# A minibinder against an SCP2 domain, swap by swap

The starting design is a 64-residue minibinder whose three helices sit against an SCP2 domain-containing protein from Intrasporangiaceae. All structures and binding effects here are computed, so they are plausible estimates rather than measurements.

Target sequence: MLDLTTATPEQLKALEPGEFIAVVRTMSDGELGALMRGPNRAPIVENVFERMPQIFRPERAGDARALTHWTITERPDGGEDRYTVAVADGTCRVTEGHEGDASLSLTLTPVAFVKIISKTGNPVMMFMTGKLKASGDLGLAASIAGWFEPPTA

Starting design: GPATTDEDVIEYFYGAHEEYMEKLAEEFQKYLIDNGITENYAEIEEEEAEKALEKFLAEKKAQQ

This is the structural model for those sequences.
Amino acid sequence: MLDLTTATPEQLKALEPGEFIAVVRTMSDGELGALMRGPNRAPIVENVFERMPQIFRPERAGDARALTHWTITERPDGGEDRYTVAVADGTCRVTEGHEGDASLSLTLTPVAFVKIISKTGNPVMMFMTGKLKASGDLGLAASIAGWFEPPTA
Amino acid sequence: GPATTDEDVIEYFYGAHEEYMEKLAEEFQKYLIDNGITENYAEIEEEEAEKALEKFLAEKKAQQ
């Protein structure tokens, strides 16, 4: 099984979503924290957002229009990773930075981010403990999750 | 189905107004601190937080 901490960016990019999830399931929150404080945070975050349009299922979204701002905190340089995910007209487009007026804004710790996208953590618990902050239309958040193909092993 | 507590939390989350959910989360975070469960609620392990939330919700329900 690939060691996410020592993997090269090329190995991370080639990693299938099911393989990523399988490795994440073996890691403690402390190990995930260490991973995301290291150099592989950047390629992991980039790969996740690059893949969102690829796993988007237009038939599940119908005529929906939603613009979601994502912020992943605790970047080692003291900054944050910011992304906009826009769903409209049967398409999903992802851009770096925050554009437009968001229907939903999500702020996550790095560990919460990894656990939520890999379906190895509970978003409600992340919200209740402050690891996930959400503002805007929370009902929309539930709908948006259904628009993307869940990862499989 | 799944455990009743998990279903109750999910239904509560999706059926509730944003302001109410934010207040509930703040109350839970305070509960974690006040009861000595953690010094930093954002660092609590998920399994421990789930057990605490179950107890918190049960106590809150009993006060109604």
């Amino acid at each position: 099984m690939l060691d996410l901490t020592t993997a090269t960016p090329e190995q991370l990019k080639a990693l299938e979503p099911g393989e990523f999830i399988a490795v994440v399931r073996t890691m403690s929150d402390g190990e995930l924290g260490a991973l995301m404080r290291g150099p592989n945070r950047a390629p992991i975050v980039e790969n996740v957002f690059e893949r969102m349009p690829q796993i988007f299922r237009p038939e599940r979204a119908g005529d929906a229009r939603a613009l979601t701002h994502w912020t992943i905190t605790e970047r080692p340089d003291g900054g944050e990773d910011r992304y906009t995910v826009a769903v409209a007209d049967g398409t999903c487009r992802v851009t770096e930075g925050h554009e437009g007026d968001a229907s939903l804004s999500l702020t996550l710790t790095p560990v919460a981010f990894v656990k939520i996208i890999s379906k190895t953590g509970n978003p409600v618990m992340m919200f209740m403990t402050g690891k996930l902050k959400a503002s805007g239309d929370l009902g929309l958040a539930a709908s948006i999750a259904g628009w993307f193909e869940p990862p499989t092993a | 189905g799944p455990a009743t507590t998990d279903e109750d939390v999910i239904e509560y989350f999706y059926g509730a107004h944003e302001e109410y959910m934010e207040k509930l989360a703040e109350e839970f975070q305070k509960y974690l601190i006040d009861n000595g469960i953690t010094e930093n609620y954002a660092e609590i392990e998920e399994e421990e937080a789930e057990k605490a939330l179950e107890k918190f919700l049960a106590e809150k329900k009993a006060q109604q």

The binder's first helix sets Val9 and Phe13 against target Val124. Its second lays Met21, Leu24, Ala25 and Phe28 across target Phe127 and Met128. A loop passes target Thr129, and the third helix meets target Asn122 and Met125.

Each candidate is made from the baseline, the best design so far, and compared with it.

## Around the central target helix

Would swapping binder Phe13 to Ile and Glu46 to Lys hurt binding? Yes, it is predicted to hurt badly. In the baseline, Phe13 rests on target Val124 and Phe127, while Glu46 forms a salt bridge with target Lys115. The candidate cannot be placed reliably, so the lost ring and the reversed charge both remain suspects.

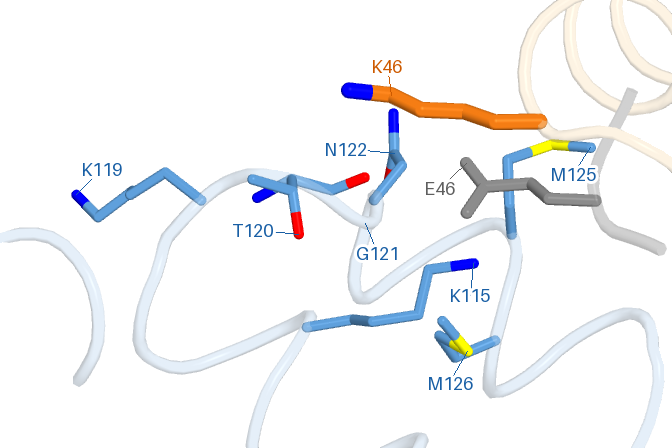
Glu46 to Lys near target Lys115 and Asn122, with the old side chain gray, the new one orange and target residues blue. Each close-up shows one of several predicted models, with close polar atoms joined by dashes; some don't hold up in repeat predictions, and the text doesn't count them.

Does swapping binder Ala25 to Arg and Ala49 to Gln undermine what the baseline does well? Yes, predicted binding suffers. Ala25 lies against target Phe127 and Met128, while Ala49 only grazes the target. The new position is uncertain, but a long, charged arginine probably suits that greasy patch poorly.

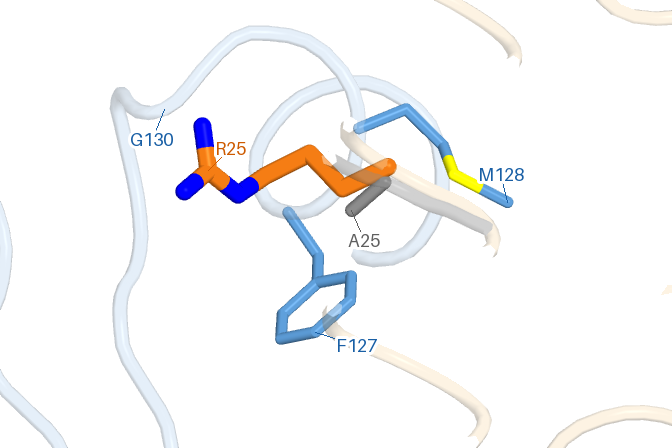
Ala25 to Arg beside target Phe127 and Met128.

Does swapping binder Glu45 to Arg and Glu46 to Ala make the association less stable? Yes, far less stable in the prediction, with no dependable placement. Arginine could relieve repulsion from target Asp29, but alanine cannot match the reach of Glu46 toward target Lys115, Gly121 and Asn122, which may matter more.

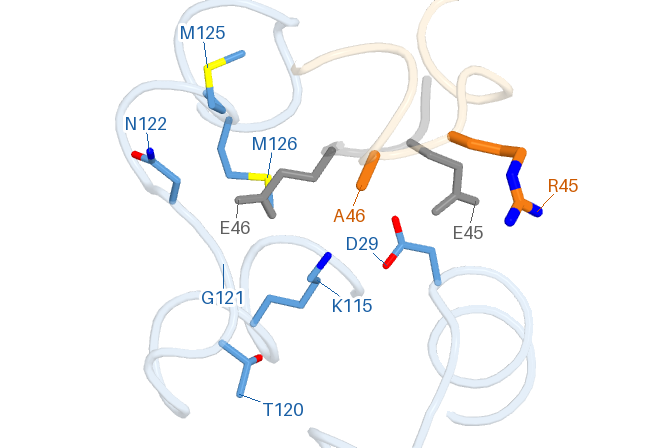
Glu45 to Arg and Glu46 to Ala, overlaid on the baseline's pose, near target Asp29, Lys115 and Asn122.

## The target strand and neighboring loops

In what direction, if any, would swapping binder Ile10 to Glu and Glu22 to Gln move binding? Upward, as modelled, and both swaps enter the baseline. Glu22 hardly reaches the target, whereas neutral Gln22 leans on target Phe127 and hydrogen-bonds to the backbone of target Ala134. That may explain the gain, though position 10, with no lasting contact before or after, could help indirectly. The improvement comes despite losing the salt bridge to target Lys115.

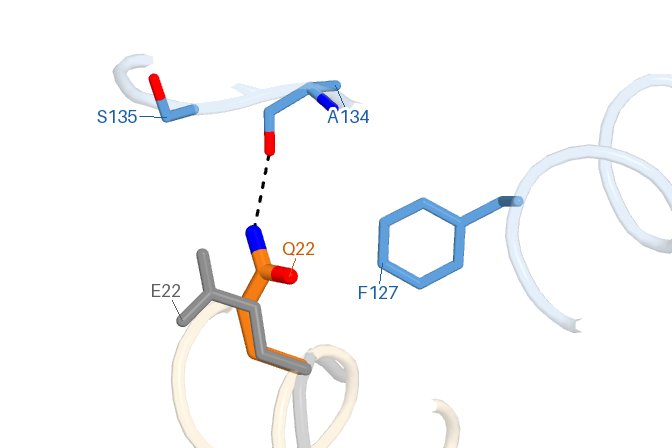
Glu22 to Gln beside target Phe127 and Ala134.

Does swapping binder Gln22 to Tyr compromise binding? Yes, binding is expected to weaken. Tyrosine keeps the glutamine's contacts and extends to target Leu138, while binder Glu18 loses its hydrogen bond to target Gly136. The ring may crowd this corner, although the contacts do not settle the cause.

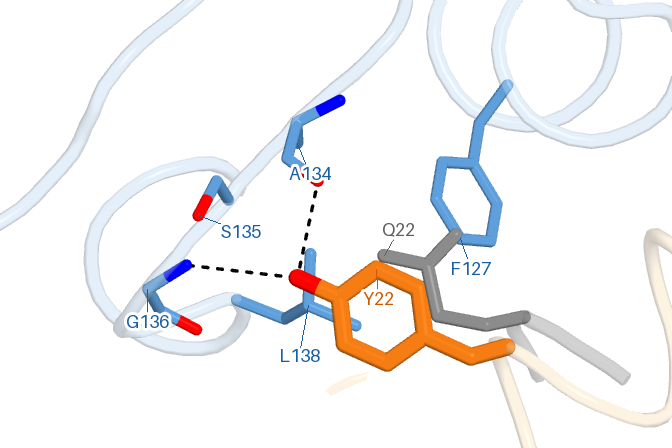
Gln22 to Tyr among target Phe127, Ala134 and Leu138.

Would swapping binder Ala16 to Gly hurt binding? No, it is actually predicted to help, and Gly16 joins the baseline. Alanine has no stable contact, and glycine only brushes target Leu138 and Gly139. However, binder Val9 gains contact with target Met128, and binder Glu10 and Tyr14 with target Val124. Glycine's flexibility in this turn may let the first helix settle closer.

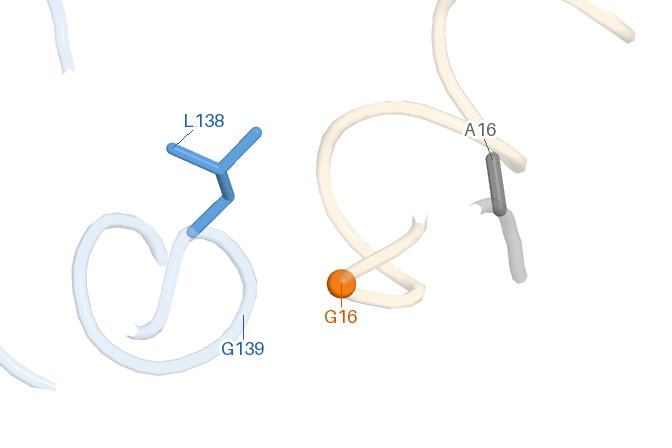
Ala16 to Gly near target Leu138 and Gly139, with the old binder overlaid on the new pose.

Does swapping binder Gln22 to Ile and Ile44 to Tyr undermine the baseline? Yes, computed binding falls. Ile22 lacks the hydrogen bond to target Ala134. Tyr44 gives up both the contact with target Thr129 and the backbone hydrogen bond to target Lys131. Both new residues merely skim the surface, so either could be responsible.

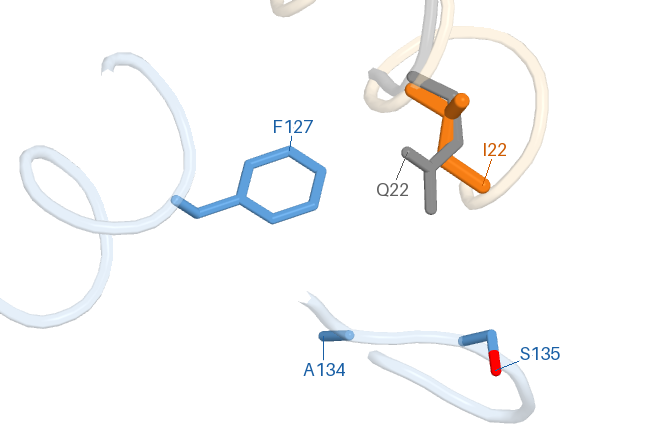
Gln22 to Ile beside target Phe127 and Ala134.

Does swapping binder Glu10 to Gln and Glu18 to Leu make the association less stable? No, predicted stability is about the same, and the baseline stays. Gln10 loosens from target Val124, and Leu18 trades the hydrogen bond to target Gly136 for contact with target Phe127. That nonpolar contact may offset the losses, which include binder Gln22's hold on the target.

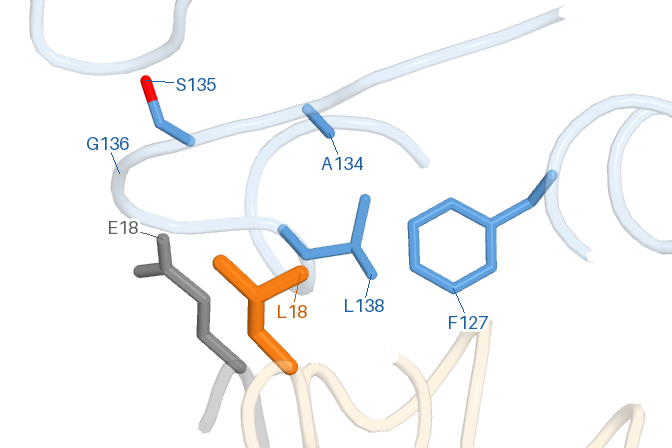
Glu18 to Leu near target Phe127, Ser135 and Gly136.

Which way, if any, would swapping binder Glu18 to Tyr and Ala49 to Leu move binding? Sharply downward, by prediction. Tyr18 hydrogen-bonds to target Ala134 in place of Gly136 and leaves target Leu138. Binder Gln22 loses its contacts, and binder Ile44 slips off target Thr129. Leu49 touches as little as alanine does, but added bulk at either site could disturb the fit.

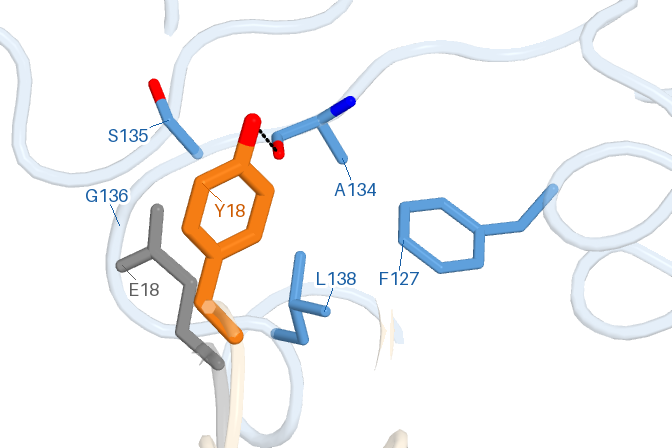
Glu18 to Tyr along target Ala134, Ser135 and Gly136.

## The rim of the interface

Does swapping binder Asp6 to Ile and Tyr41 to Pro compromise binding? No, it strengthens predicted binding, and both swaps are carried forward. Ile6 grazes target Met125, where aspartate has no lasting contact. Pro41 touches target Thr129 less than tyrosine does, yet binder Ala42 now forms a backbone-to-backbone hydrogen bond with that threonine. Binder Glu10 also gains a hydrogen bond to target Asn122, and binder Leu53 meets target Met128. Proline may stiffen the loop in a useful shape, though the two swaps cannot be separated.

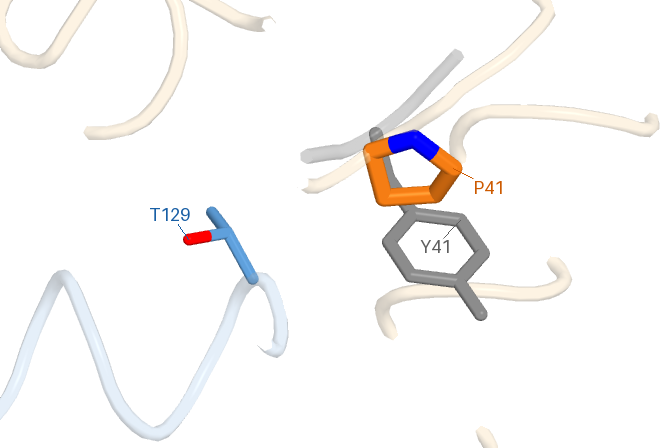
Tyr41 to Pro beside target Thr129.

Would swapping binder Glu18 to Leu and Gln22 to Glu hurt binding? No, no real effect is expected, and the baseline is kept. The hydrogen bonds to target Gly136 and Ala134 disappear, while Leu18 nestles against target Phe127 and Leu138. Neither bond seems essential when leucine supplies nonpolar contact.

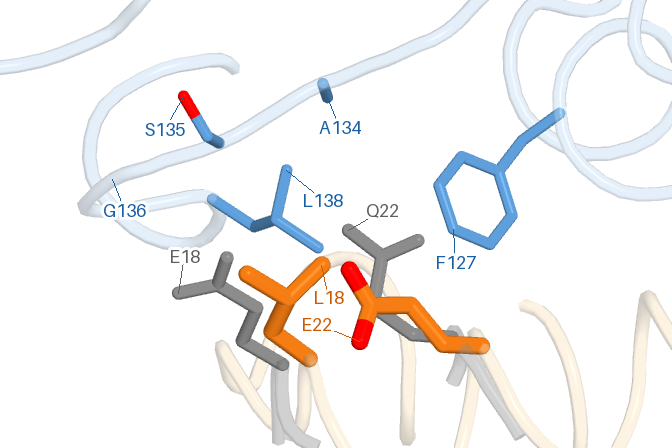
Glu18 to Leu and Gln22 to Glu near target Phe127, Ala134 and Leu138.

Does swapping binder Glu45 to Val and Leu53 to Tyr undermine the baseline? Yes, modelled binding is weaker. Valine removes the like charge near target Asp29, and tyrosine still meets target Met125 and Met128. However, binder Val9 leaves target Met128, and binder Glu46 lies less snugly against target Asn122 and Met125. The larger ring may push these neighbors out of position.

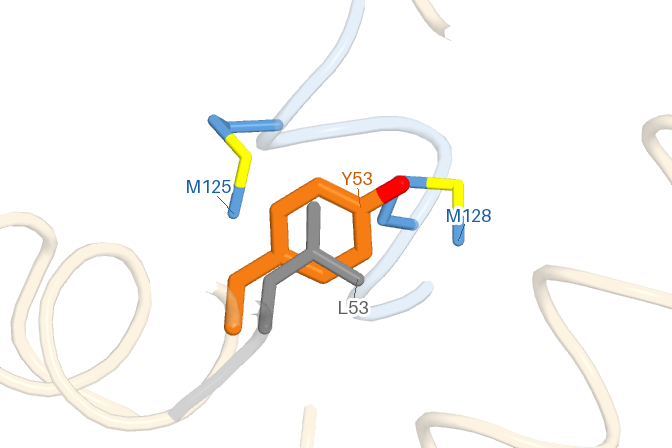
Leu53 to Tyr against target Met125 and Met128.

Does swapping binder Gly16 to Leu make the association less stable? Yes, it is predicted to. Leucine presses on target Leu138 and Gly139, which glycine only brushes, but binder Glu18 loses contact with target Gly136. Since glycine also outranks alanine, this turn probably benefits more from flexibility or small size than from extra contact.

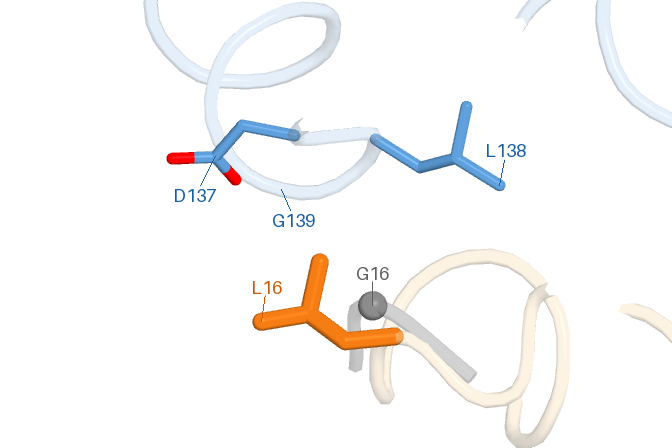
Gly16 to Leu beside target Leu138 and Gly139.

In what direction, if any, would swapping binder Val9 to Leu and Leu53 to Val move binding? Predicted binding stays put, as does the baseline. Leu9 keeps the contact with target Met128, while Val53 lets go of it but holds target Met125. These flexible methionines seem to accommodate modest size changes among aliphatic partners.

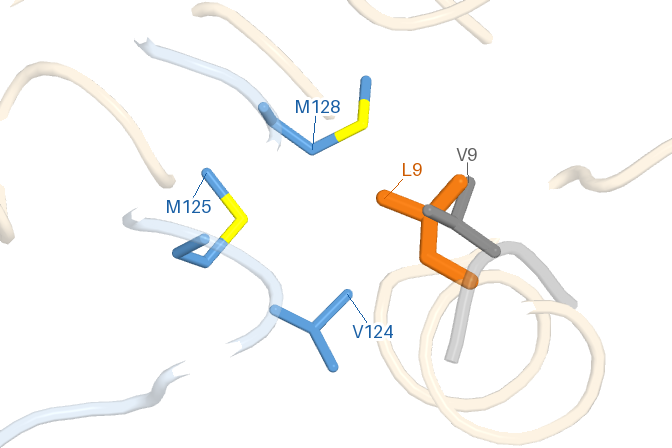
Val9 to Leu near target Val124, Met125 and Met128.

Does swapping binder Val9 to Tyr compromise binding? Yes, computed binding declines. Tyrosine leaves target Met128 and only skims Val124, while binder Glu46 loses contact with target Met125. A site that accepts valine or leucine apparently has trouble seating a large ring with a polar tip.

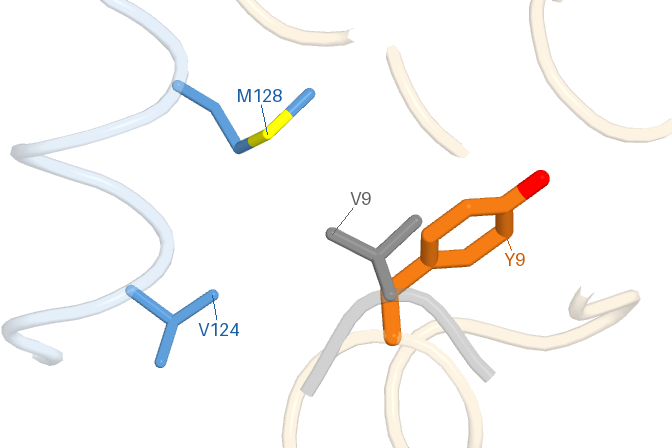
Val9 to Tyr near target Val124 and Met128.

Would swapping binder Glu18 to Phe hurt binding? Yes, it is predicted to hurt. Phenylalanine keeps contact with target Ser135 and Leu138 and adds Ala134, but drops the hydrogen bond to Gly136. The leucine candidates lose that bond without penalty, so the rigid ring is the likelier problem, consistent with the Tyr18 candidate.

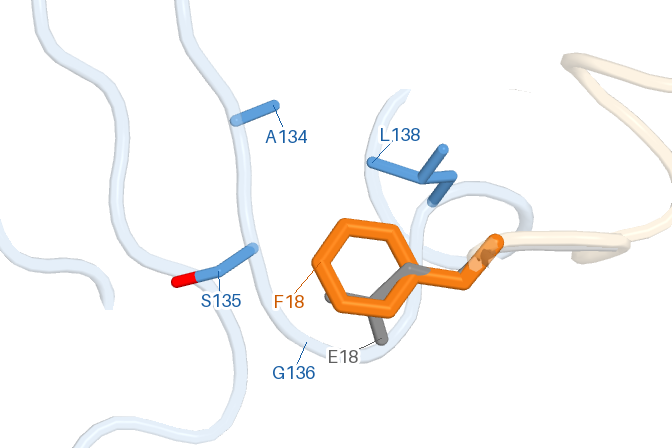
Glu18 to Phe along target Ala134, Ser135 and Leu138.

## The hydrophobic patch and its border

Does swapping binder Phe13 to Ile and Ile44 to Asn undermine the baseline? Yes, predicted binding drops steeply. Ile13 still meets target Val124 and Phe127 but falls short of Leu138. Asn44 loses the hold on target Thr129 and Lys131, and binder Glu10 loses its hydrogen bond to target Asn122. Weakening two nonpolar anchors together may explain the size of the drop.

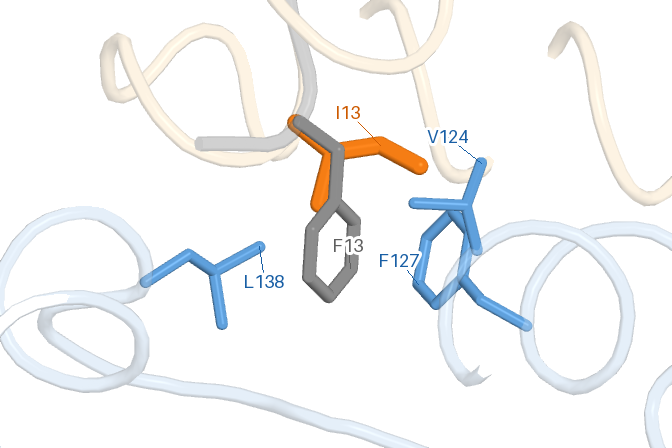
Phe13 to Ile among target Val124, Phe127 and Leu138.

Does swapping binder Phe13 to Gln and Ala25 to Val make the association less stable? Yes, much less stable, as modelled. Gln13 retains only target Phe127 of the ring's partners, and binder Glu10, Tyr14 and Gln22 also lose contacts. Val25 keeps alanine's partners, so suspicion falls on polar glutamine in a greasy site, though valine's bulk may contribute.

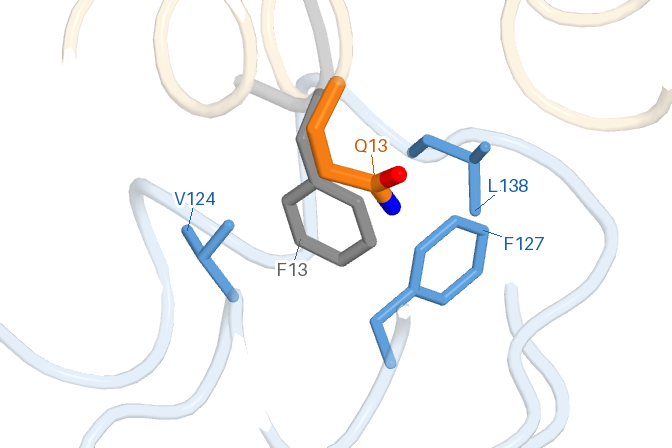
Phe13 to Gln among target Val124, Phe127 and Leu138.

Which way, if any, would swapping binder Glu50 to Ala move binding? Neither way, by prediction, so the baseline stands. Glutamate lies against target Met125 and alanine scarcely reaches it, which suggests this contact adds little.

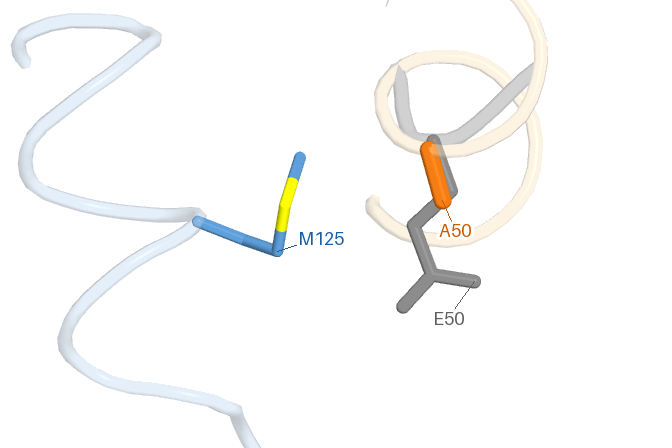
Glu50 to Ala beside target Met125.

## The whole interface

The best design carries the binder swaps Asp6 to Ile, Ile10 to Glu, Ala16 to Gly, Glu22 to Gln and Tyr41 to Pro. Its predicted binding is far better than the start's, and its interface is modelled with confidence.

Final design: GPATTIEDVEEYFYGGHEEYMQKLAEEFQKYLIDNGITENPAEIEEEEAEKALEKFLAEKKAQQ

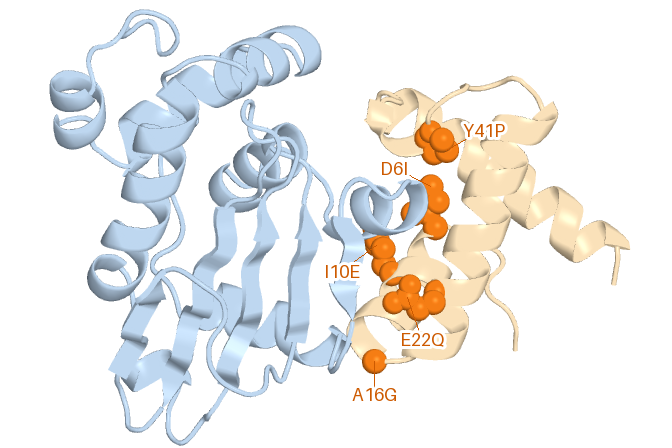
The final complex, with the target pale blue, the binder pale orange and side chains that differ from the start as orange spheres.

The predictions favor a binder that covers target Val124, Met125, Phe127, Met128 and Leu138 with well-fitted nonpolar side chains. Binder Phe13 and Ala25 sit centrally, and every candidate replacing either fares worse, though always alongside another swap. Binder Met21, Leu24 and Phe28 complete this surface but are untested. Positions 9 and 53 suit valine or leucine.

Around that patch, the predictions favor glycine at binder position 16, glutamate or leucine at 18, and glutamine at 22, where glutamate also serves alongside Leu18. Binder Ile44 and Glu46 appear worth keeping for their contacts near target Thr129 and Asn122. Binder Ile6 with Pro41, and Glu10 with Gln22, are supported as pairs, while position 50 tolerates alanine.

The predictions disfavor aromatic rings at binder positions 9, 18 and 22, bulk at 16 and, less certainly, tyrosine at 44 or 53. Extra contact from a larger side chain is a poor guide by itself, because the favored swaps also let neighboring residues settle against the target.